The target was a type II toxin-antitoxin mRNA interferase toxin of the RelE/StbE family, from the Parcubacteria group: MVRPIRRVDTSARFEKEFRRLAKHLQKLAEKKDAVFRADAFHPSLETHKLGGALKDDWAYSVNQQYRVHFYFADDHTVVYVSIGTHEIYK

The starting binder was a 118-residue nanobody (VHH): QVQLVESGGGLVQAGGSLRLSCVVSGSISDVLLMGWYRQAPGKQRELVAAIIVGDILFYVDSVKGRFTISKDNAKKTVYLQMNSLKPEDTADYFCNLLGDGGPFTDVWGQGTQVTVSS

This is the structural model for those sequences.
Amino acid sequence: MVRPIRRVDTSARFEKEFRRLAKHLQKLAEKKDAVFRADAFHPSLETHKLGGALKDDWAYSVNQQYRVHFYFADDHTVVYVSIGTHEIYK
Amino acid sequence: QVQLVESGGGLVQAGGSLRLSCVVSGSISDVLLMGWYRQAPGKQRELVAAIIVGDILFYVDSVKGRFTISKDNAKKTVYLQMNSLKPEDTADYFCNLLGDGGPFTDVWGQGTQVTVSS
Repeated sequence: MVRPIRRVDTSARFEKEFRRLAKHLQKLAEKKDAVFRADAFHPSLETHKLGGALKDDWAYSVNQQYRVHFYFADDHTVVYVSIGTHEIYK
Repeated sequence: QVQLVESGGGLVQAGGSLRLSCVVSGSISDVLLMGWYRQAPGKQRELVAAIIVGDILFYVDSVKGRFTISKDNAKKTVYLQMNSLKPEDTADYFCNLLGDGGPFTDVWGQGTQVTVSS
């Protein structure tokens, strides 16, 4: 039921995109990351699997516009690939 | 640089109780996540309980109703009250903080051993 995340690794792309966010979005993303680490599938995150070319990857919502794109390296380890609007999938 | 020091582990008989403490060198009022993890020999470290910003509490199912996580901001301390202990609770218990070491960076303590004898 609860799926805690033991380790998060961030990609260079994710870090660059995070630093470009407005300060209030950075704070919100950090809060969502904390929720995600306690339970990757917490309902407030709307965590979902991506389709098409990204079928092994996932996303969760920071807010209505911004999402984190990630994949599981193992059951409790993830890599954050990108953060931004829904366009990050393209 | 934030440091975490766990204490309160030890040997206890099944059905007994222990209270773990994690003393933090910095303020914990702005920390995004404070958690207790455990690692049994030959197993991977797993979440036991966490306090998330906004005082949201999480517990793994195997400890619900038996363990209670809490904090004292004035003492810069996070606690884990462990009641009705079982041999399967035997592990090293680690304190973890998120949000004080930089974006997306957590900090771990060195751990405190809990051994529950049958």

Residues are numbered sequentially along each chain, not by an antibody scheme. All structures and binding outcomes came from computed models of the complex, not from measurements.

The site centred on a helical stretch of the target where the small, nonpolar Ala34, Val35 and Ala38 lay among the charged Glu30, Lys31, Asp33 and Arg37. The binder covered it with Leu32 and Leu33 from CDR1, Ile52, Val53 and Phe58 from CDR2, and Leu98 from CDR3. Further along CDR3, Phe104 nestled among target Thr10, Phe14, Phe18, Glu30, Asp33 and Tyr80, and Asp106 formed a salt bridge with target Arg37. The binder's framework reached target loop residues Pro4 and Arg6.

## Variant 1: p.Leu32Trp

The p.Leu32Trp variant was predicted to bind the target better than the starting sequence. In CDR1, Leu32 had rested against target Glu30 alone. The tryptophan spread across target Lys27, Glu30 and Lys31 and hydrogen-bonded to Glu30, although binder Ile52 lost touch with target Ala38. An indole ring can cover the carbon stems of long charged side chains while donating a hydrogen bond, which probably suited this patch. The variant became the parent sequence, the design on which further replacements were built.

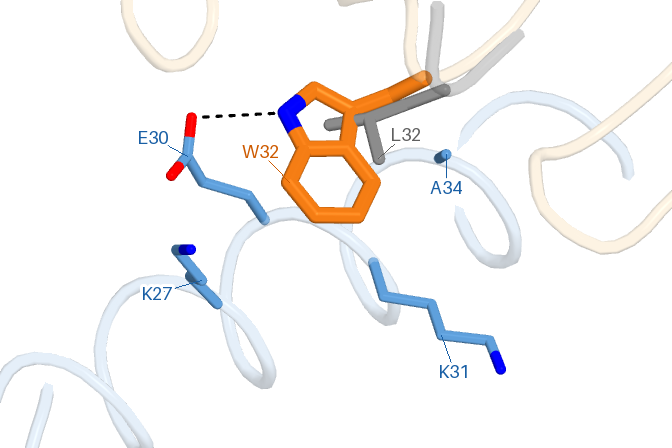
Binder p.Leu32Trp, with the old side chain in gray, the new one in orange, and target Lys27, Glu30, Lys31 and Ala34 in blue. Dashes in these pictures mark polar contacts in a single prediction; some don't hold up in repeat predictions, and the text doesn't count them.

## Variant 2: p.Gly102Phe

Predicted affinity after p.Gly102Phe stood far below that of the parent sequence. Gly102, in CDR3, had made no stable contact with the target, and the variant could not be placed reliably in the complex. The contacts therefore did not explain the loss, and the replacement was dropped.

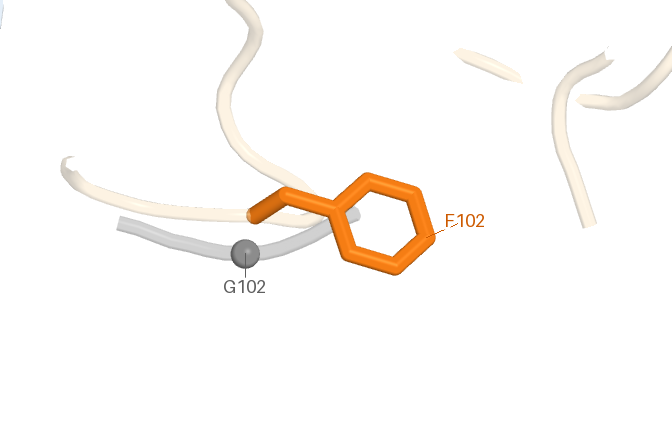
Binder p.Gly102Phe, with no target residue near enough to be drawn.

## Variant 3: p.Val53Asp

With p.Val53Asp, the modelled affinity of the binder for the target fell sharply. Val53, in CDR2, had lain against target Lys31, and the variant had no dependable binding geometry. An aspartate beside a lysine might look like a ready salt bridge, but much of a lysine side chain is hydrocarbon, and this position seemed to favor nonpolar contact with it. The parent sequence was kept.

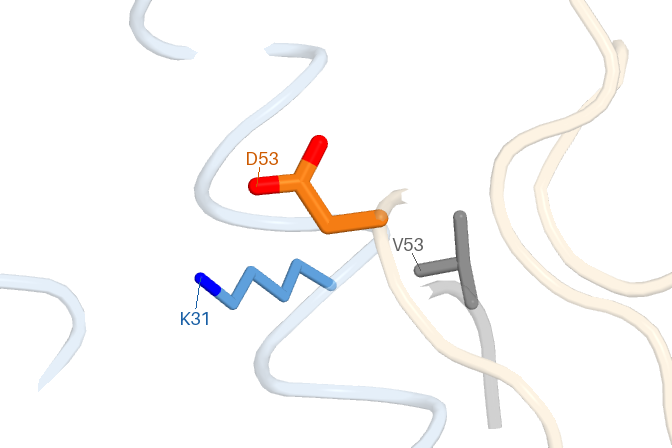
Binder p.Val53Asp beside target Lys31.

## Variant 4: p.Leu33Ser/p.Phe104His

Set against the parent sequence, p.Leu33Ser/p.Phe104His was expected to bind far more weakly. Binder Leu33 had covered target Ala34, while Phe104 had sat among residues including the target's aromatic Phe14, Phe18 and Tyr80. With both made smaller and more polar, no trustworthy complex emerged. Lost hydrophobic burial was a plausible cause, though it could not be assigned to either position. Neither replacement was retained.

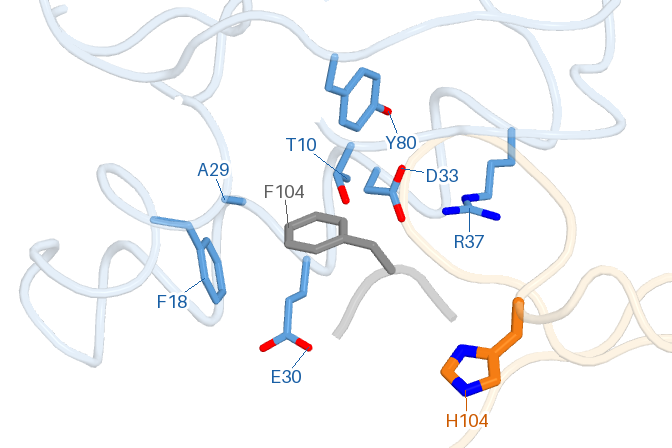
Binder p.Phe104His, laid onto the parent's pose, with target Thr10, Phe18, Ala29, Glu30, Asp33, Arg37 and Tyr80.

## Variant 5: p.Ile52Val/p.Val53Leu

The p.Ile52Val/p.Val53Leu variant was predicted to bind the target far better. Both CDR2 positions kept their target partners: Ala34 and Val35 for position 52, and Lys31 for position 53. Elsewhere, binder Asp30 gained a salt bridge to target Lys27, and binder Leu47 parted from target Ala38.

Shortening one aliphatic side chain while lengthening its neighbor may have improved the fit to the helix without changing the chemistry. Their separate contributions were unknown, and both entered the parent sequence.

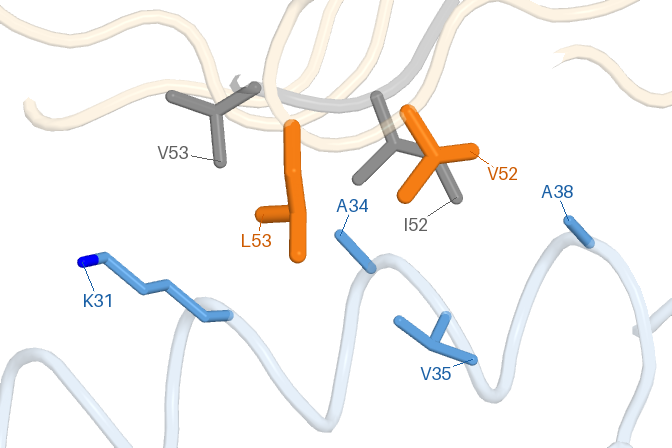
Binder p.Ile52Val/p.Val53Leu with target Lys31, Ala34, Val35 and Ala38.

## Variant 6: p.Leu98Phe

Computed affinity after p.Leu98Phe lay far below that of the parent sequence. In CDR3, Leu98 had touched target Ala34 and Arg37, whereas phenylalanine kept only Arg37. That arginine lost both its salt bridge to binder Asp106 and its backbone hydrogen bond with binder Phe104, which also left target Glu30. A hydrogen bond gained between framework Gln44 and target Arg6 did not compensate. The rigid ring probably disturbed the network around the arginine, and leucine stayed.

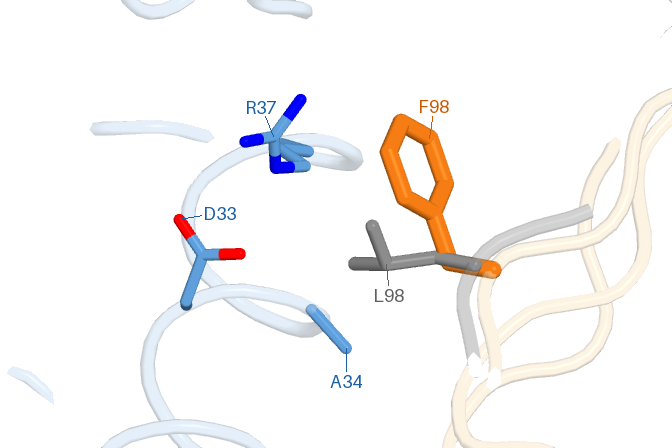
Binder p.Leu98Phe with target Asp33, Ala34 and Arg37.

## Variant 7: p.Asp30Gly/p.Thr105Asn

With p.Asp30Gly/p.Thr105Asn, predicted affinity dropped steeply. Glycine removed the CDR1 salt bridge to target Lys27, and asparagine lost the faint contact of CDR3 Thr105 with target Arg37. Binder Asp100 took over the pairing with Lys27 but came close to the like-charged target Glu30. Binder Phe104 lost its contact with Glu30, while Gln44 gained a hydrogen bond to target Arg6. Charge repulsion or a looser CDR1 may have contributed, but neither replacement was tested alone, and both were discarded.

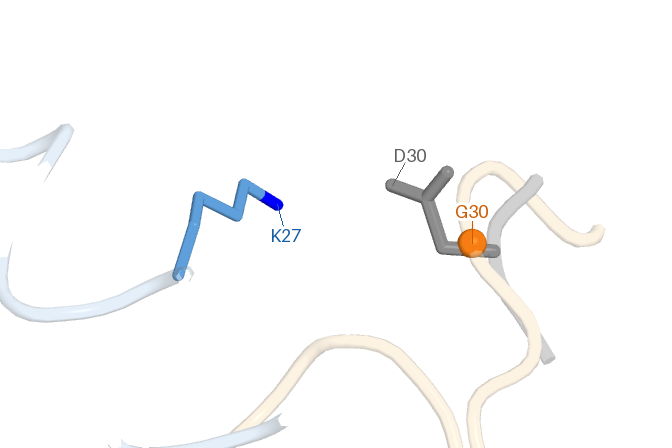
Binder p.Asp30Gly beside target Lys27.

## Variant 8: p.Trp32Asn

Compared with the parent sequence, p.Trp32Asn was modelled as the weaker binder. Asparagine still touched target Lys31 but lost the tryptophan's packing and hydrogen bond with target Glu30. Although an amide can also donate a hydrogen bond, it apparently lacked the reach and surface of the indole. Trp32 remained.

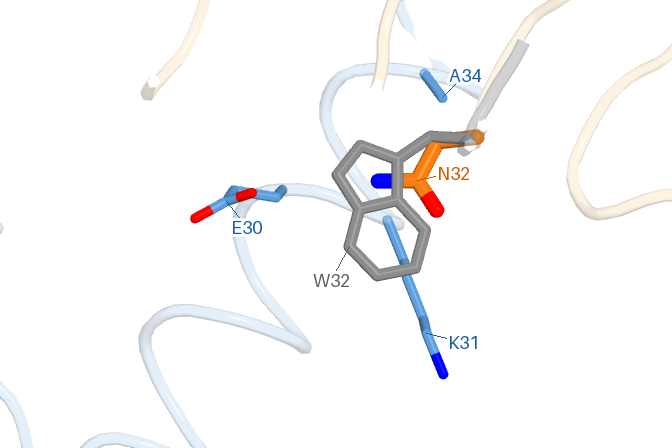
Binder p.Trp32Asn with target Glu30, Lys31 and Ala34.

## Variant 9: p.Asp100Ser/p.Gly101Ser

The p.Asp100Ser/p.Gly101Ser variant was expected to bind the target better. In CDR3, Asp100 had only grazed target Glu30, Gly101 had had no lasting contact, and neither serine engaged the target. Binder Gln44 gained its hydrogen bond to target Arg6, while binder Asp30 lost its salt bridge to target Lys27.

These contacts offered no clear explanation, though removing a negative charge near Glu30 or altering the loop's flexibility may have helped. Both serines joined the parent sequence.

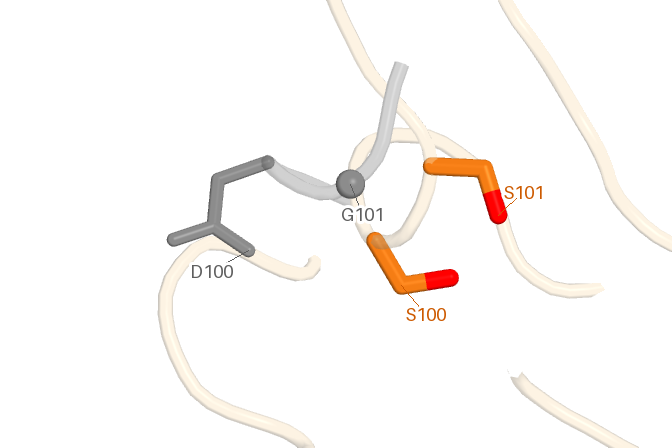
Binder p.Asp100Ser/p.Gly101Ser, with the old binder laid onto the new pose and no target residue close enough to show.

## Variant 10: p.Leu57Thr/p.Gly102Phe

Predicted affinity after p.Leu57Thr/p.Gly102Phe stood about level with that of the parent sequence. Neither CDR2 position 57 nor CDR3 position 102 held a stable target contact before or after, although binder Asp30 paired again with target Lys27. Phe102 was tolerated here, unlike in variant 2, suggesting that its effect depended on the surrounding sequence. The parent sequence was unchanged.

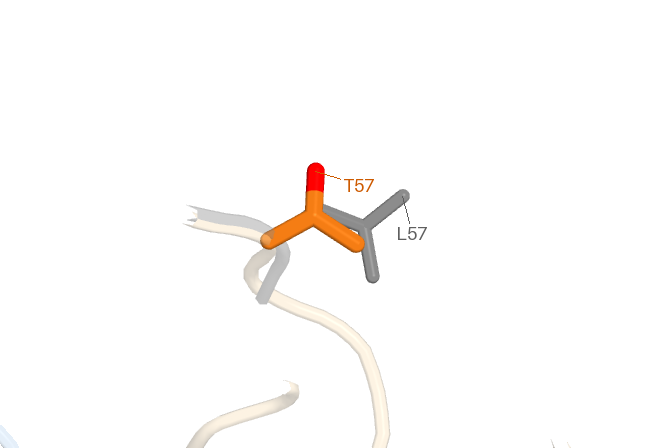
Binder p.Leu57Thr, with no target residue within drawing range.

## Variant 11: p.Tyr59Ile/p.Gly102Phe

With p.Tyr59Ile/p.Gly102Phe, computed affinity fell a long way. Tyr59, in CDR2, had merely brushed target Val2, too little to explain why the variant found no reliable placement. Since Phe102 had just been tolerated on the same parent, suspicion fell on losing the tyrosine, which may have supported the binder's own structure. That replacement was not isolated, however, and the pair was set aside.

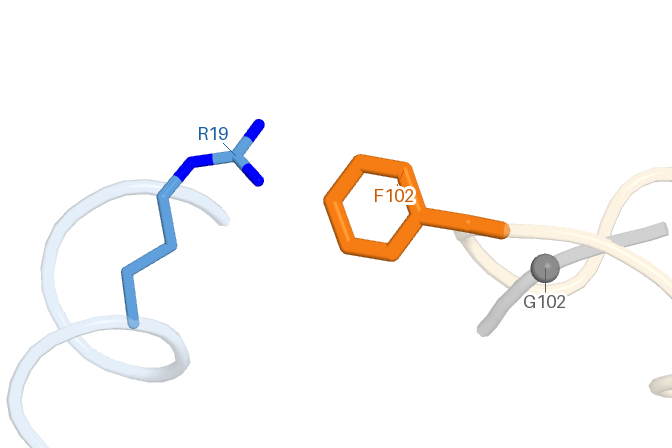
Binder p.Gly102Phe, laid onto the parent's pose, with target Arg19.

## Variant 12: p.Leu33Phe/p.Gly102Phe

The p.Leu33Phe/p.Gly102Phe variant and the parent sequence were predicted to bind about equally. In CDR1, Phe33 extended the leucine's contact with target Ala34 to Arg37 and Ala38, while position 102 stayed unengaged. Binder Leu98, however, lost its contact with Ala34, so the larger ring may simply have redistributed the packing. The variant was not adopted.

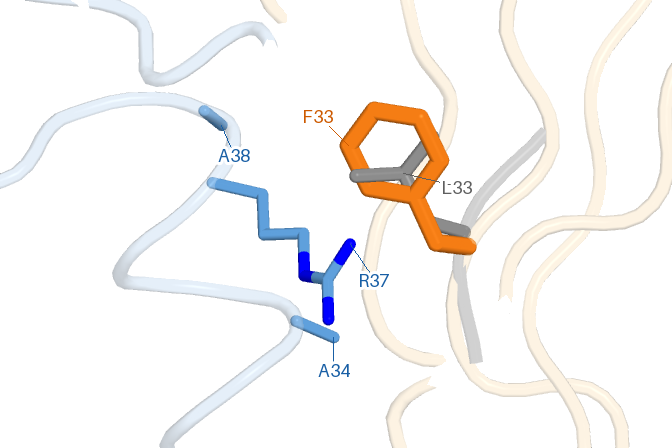
Binder p.Leu33Phe with target Ala34, Arg37 and Ala38.

## Variant 13: p.Leu33Ala/p.Leu53Trp

The p.Leu33Ala/p.Leu53Trp variant was modelled as binding the target far worse. Binder Ala33 scarcely reached target Ala34, and Trp53, for all its size, touched only target Lys31, as leucine had. Two facing alanines may have left a gap that bulk at position 53 could not fill, though the tryptophan might have carried its own cost. Both leucines were kept.

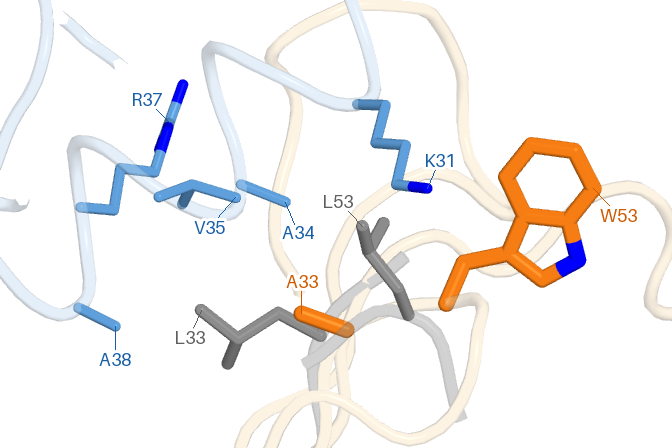
Binder p.Leu33Ala/p.Leu53Trp with target Lys31, Ala34, Val35, Arg37 and Ala38.

## Variant 14: p.Phe58Tyr/p.Phe104Glu

Expected affinity after p.Phe58Tyr/p.Phe104Glu was far below that of the parent sequence. No credible complex was obtained. In CDR2, Phe58 had lain against target Ala38, Asp39 and His42, and tyrosine added only a hydroxyl. Glutamate at 104 was the more drastic change, putting a negative charge where a ring had sat among aromatic residues and the target's acidic Glu30 and Asp33. It was the likelier cause, though unproven, and neither replacement was kept.

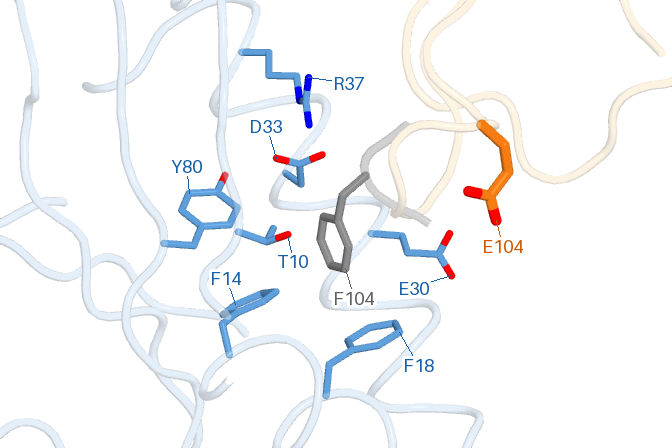
Binder p.Phe104Glu, laid onto the parent's pose, with target Thr10, Phe14, Phe18, Glu30, Asp33, Arg37 and Tyr80.

## Variant 15: p.Leu33Ala/p.Leu53Asp

With p.Leu33Ala/p.Leu53Asp, predicted affinity declined greatly. Binder Ala33 hardly met target Ala34, and Asp53 made no lasting contact where leucine had met target Lys31. The binder shifted: its Trp32 let go of target Glu30 and its Gln44 stopped packing against target Arg6, while its Leu47 reached target Ala38. Weakening neighboring nonpolar contacts together probably unseated it from its position on the helix. The parent sequence stood.

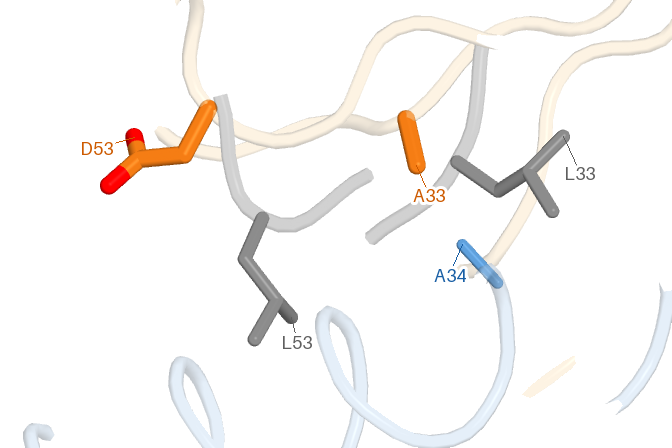
Binder p.Leu33Ala/p.Leu53Asp with target Ala34, the old binder laid onto the new pose.

## Variant 16: p.Trp32Lys/p.Leu53Glu

Against the parent sequence, p.Trp32Lys/p.Leu53Glu was predicted to bind more weakly. The new charges looked complementary to target Glu30 and Lys31, yet neither formed a salt bridge. Binder Lys32 touched only Glu30, without the tryptophan's hydrogen bond, and Glu53 just skimmed Lys31. Framework Leu47 regained target Ala38. Exposed charges are well solvated by water and probably offered little in return for the lost packing. The variant was dropped.

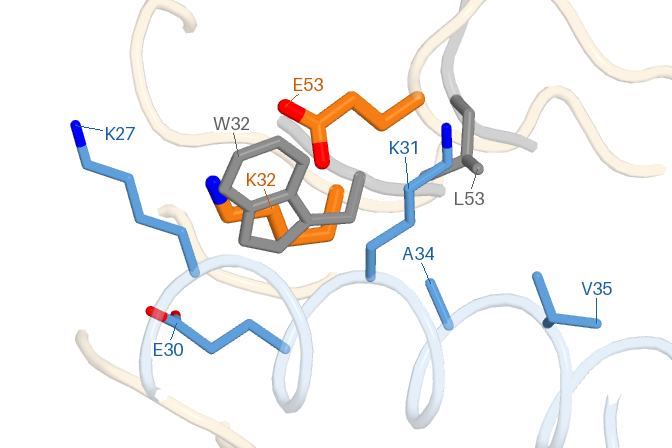
Binder p.Trp32Lys/p.Leu53Glu with target Lys27, Glu30, Lys31, Ala34 and Val35.

## The final design and what the predictions favored

The best design was variant 9, which carried p.Leu32Trp/p.Ile52Val/p.Val53Leu/p.Asp100Ser/p.Gly101Ser. Its interface was modelled with confidence, and it was predicted to bind far better than the starting nanobody.

Final sequence: QVQLVESGGGLVQAGGSLRLSCVVSGSISDVWLMGWYRQAPGKQRELVAAIVLGDILFYVDSVKGRFTISKDNAKKTVYLQMNSLKPEDTADYFCNLLGSSGPFTDVWGQGTQVTVSS

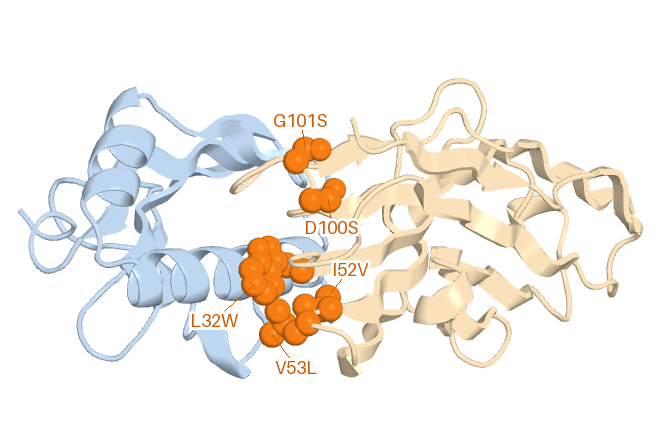
The whole final complex, with the target in pale blue, the binder in pale orange, and side chains that differ from the start as orange spheres.

The predictions favored a binder that covered the target helix with well-fitted, largely nonpolar side chains, even over its lysines. That meant tryptophan at 32 across target Lys27, Glu30 and Lys31, leucine or phenylalanine at 33 over target Ala34, and valine at 52 paired with leucine at 53. Binder Phe58 and framework Gln44 and Leu47 extended the interface onto the target's loops. In CDR3, the favored arrangement kept Phe104 in its aromatic pocket and Leu98 and Asp106 against target Arg37, with serines at 100 and 101.

The models argued against aspartate at 53, asparagine at 32 and phenylalanine at 98. With less certainty, because the replacements came in pairs, they also disfavored small residues at 33, polar or charged residues at 104, and giving up packing at 32 and 53 for charges that merely looked complementary.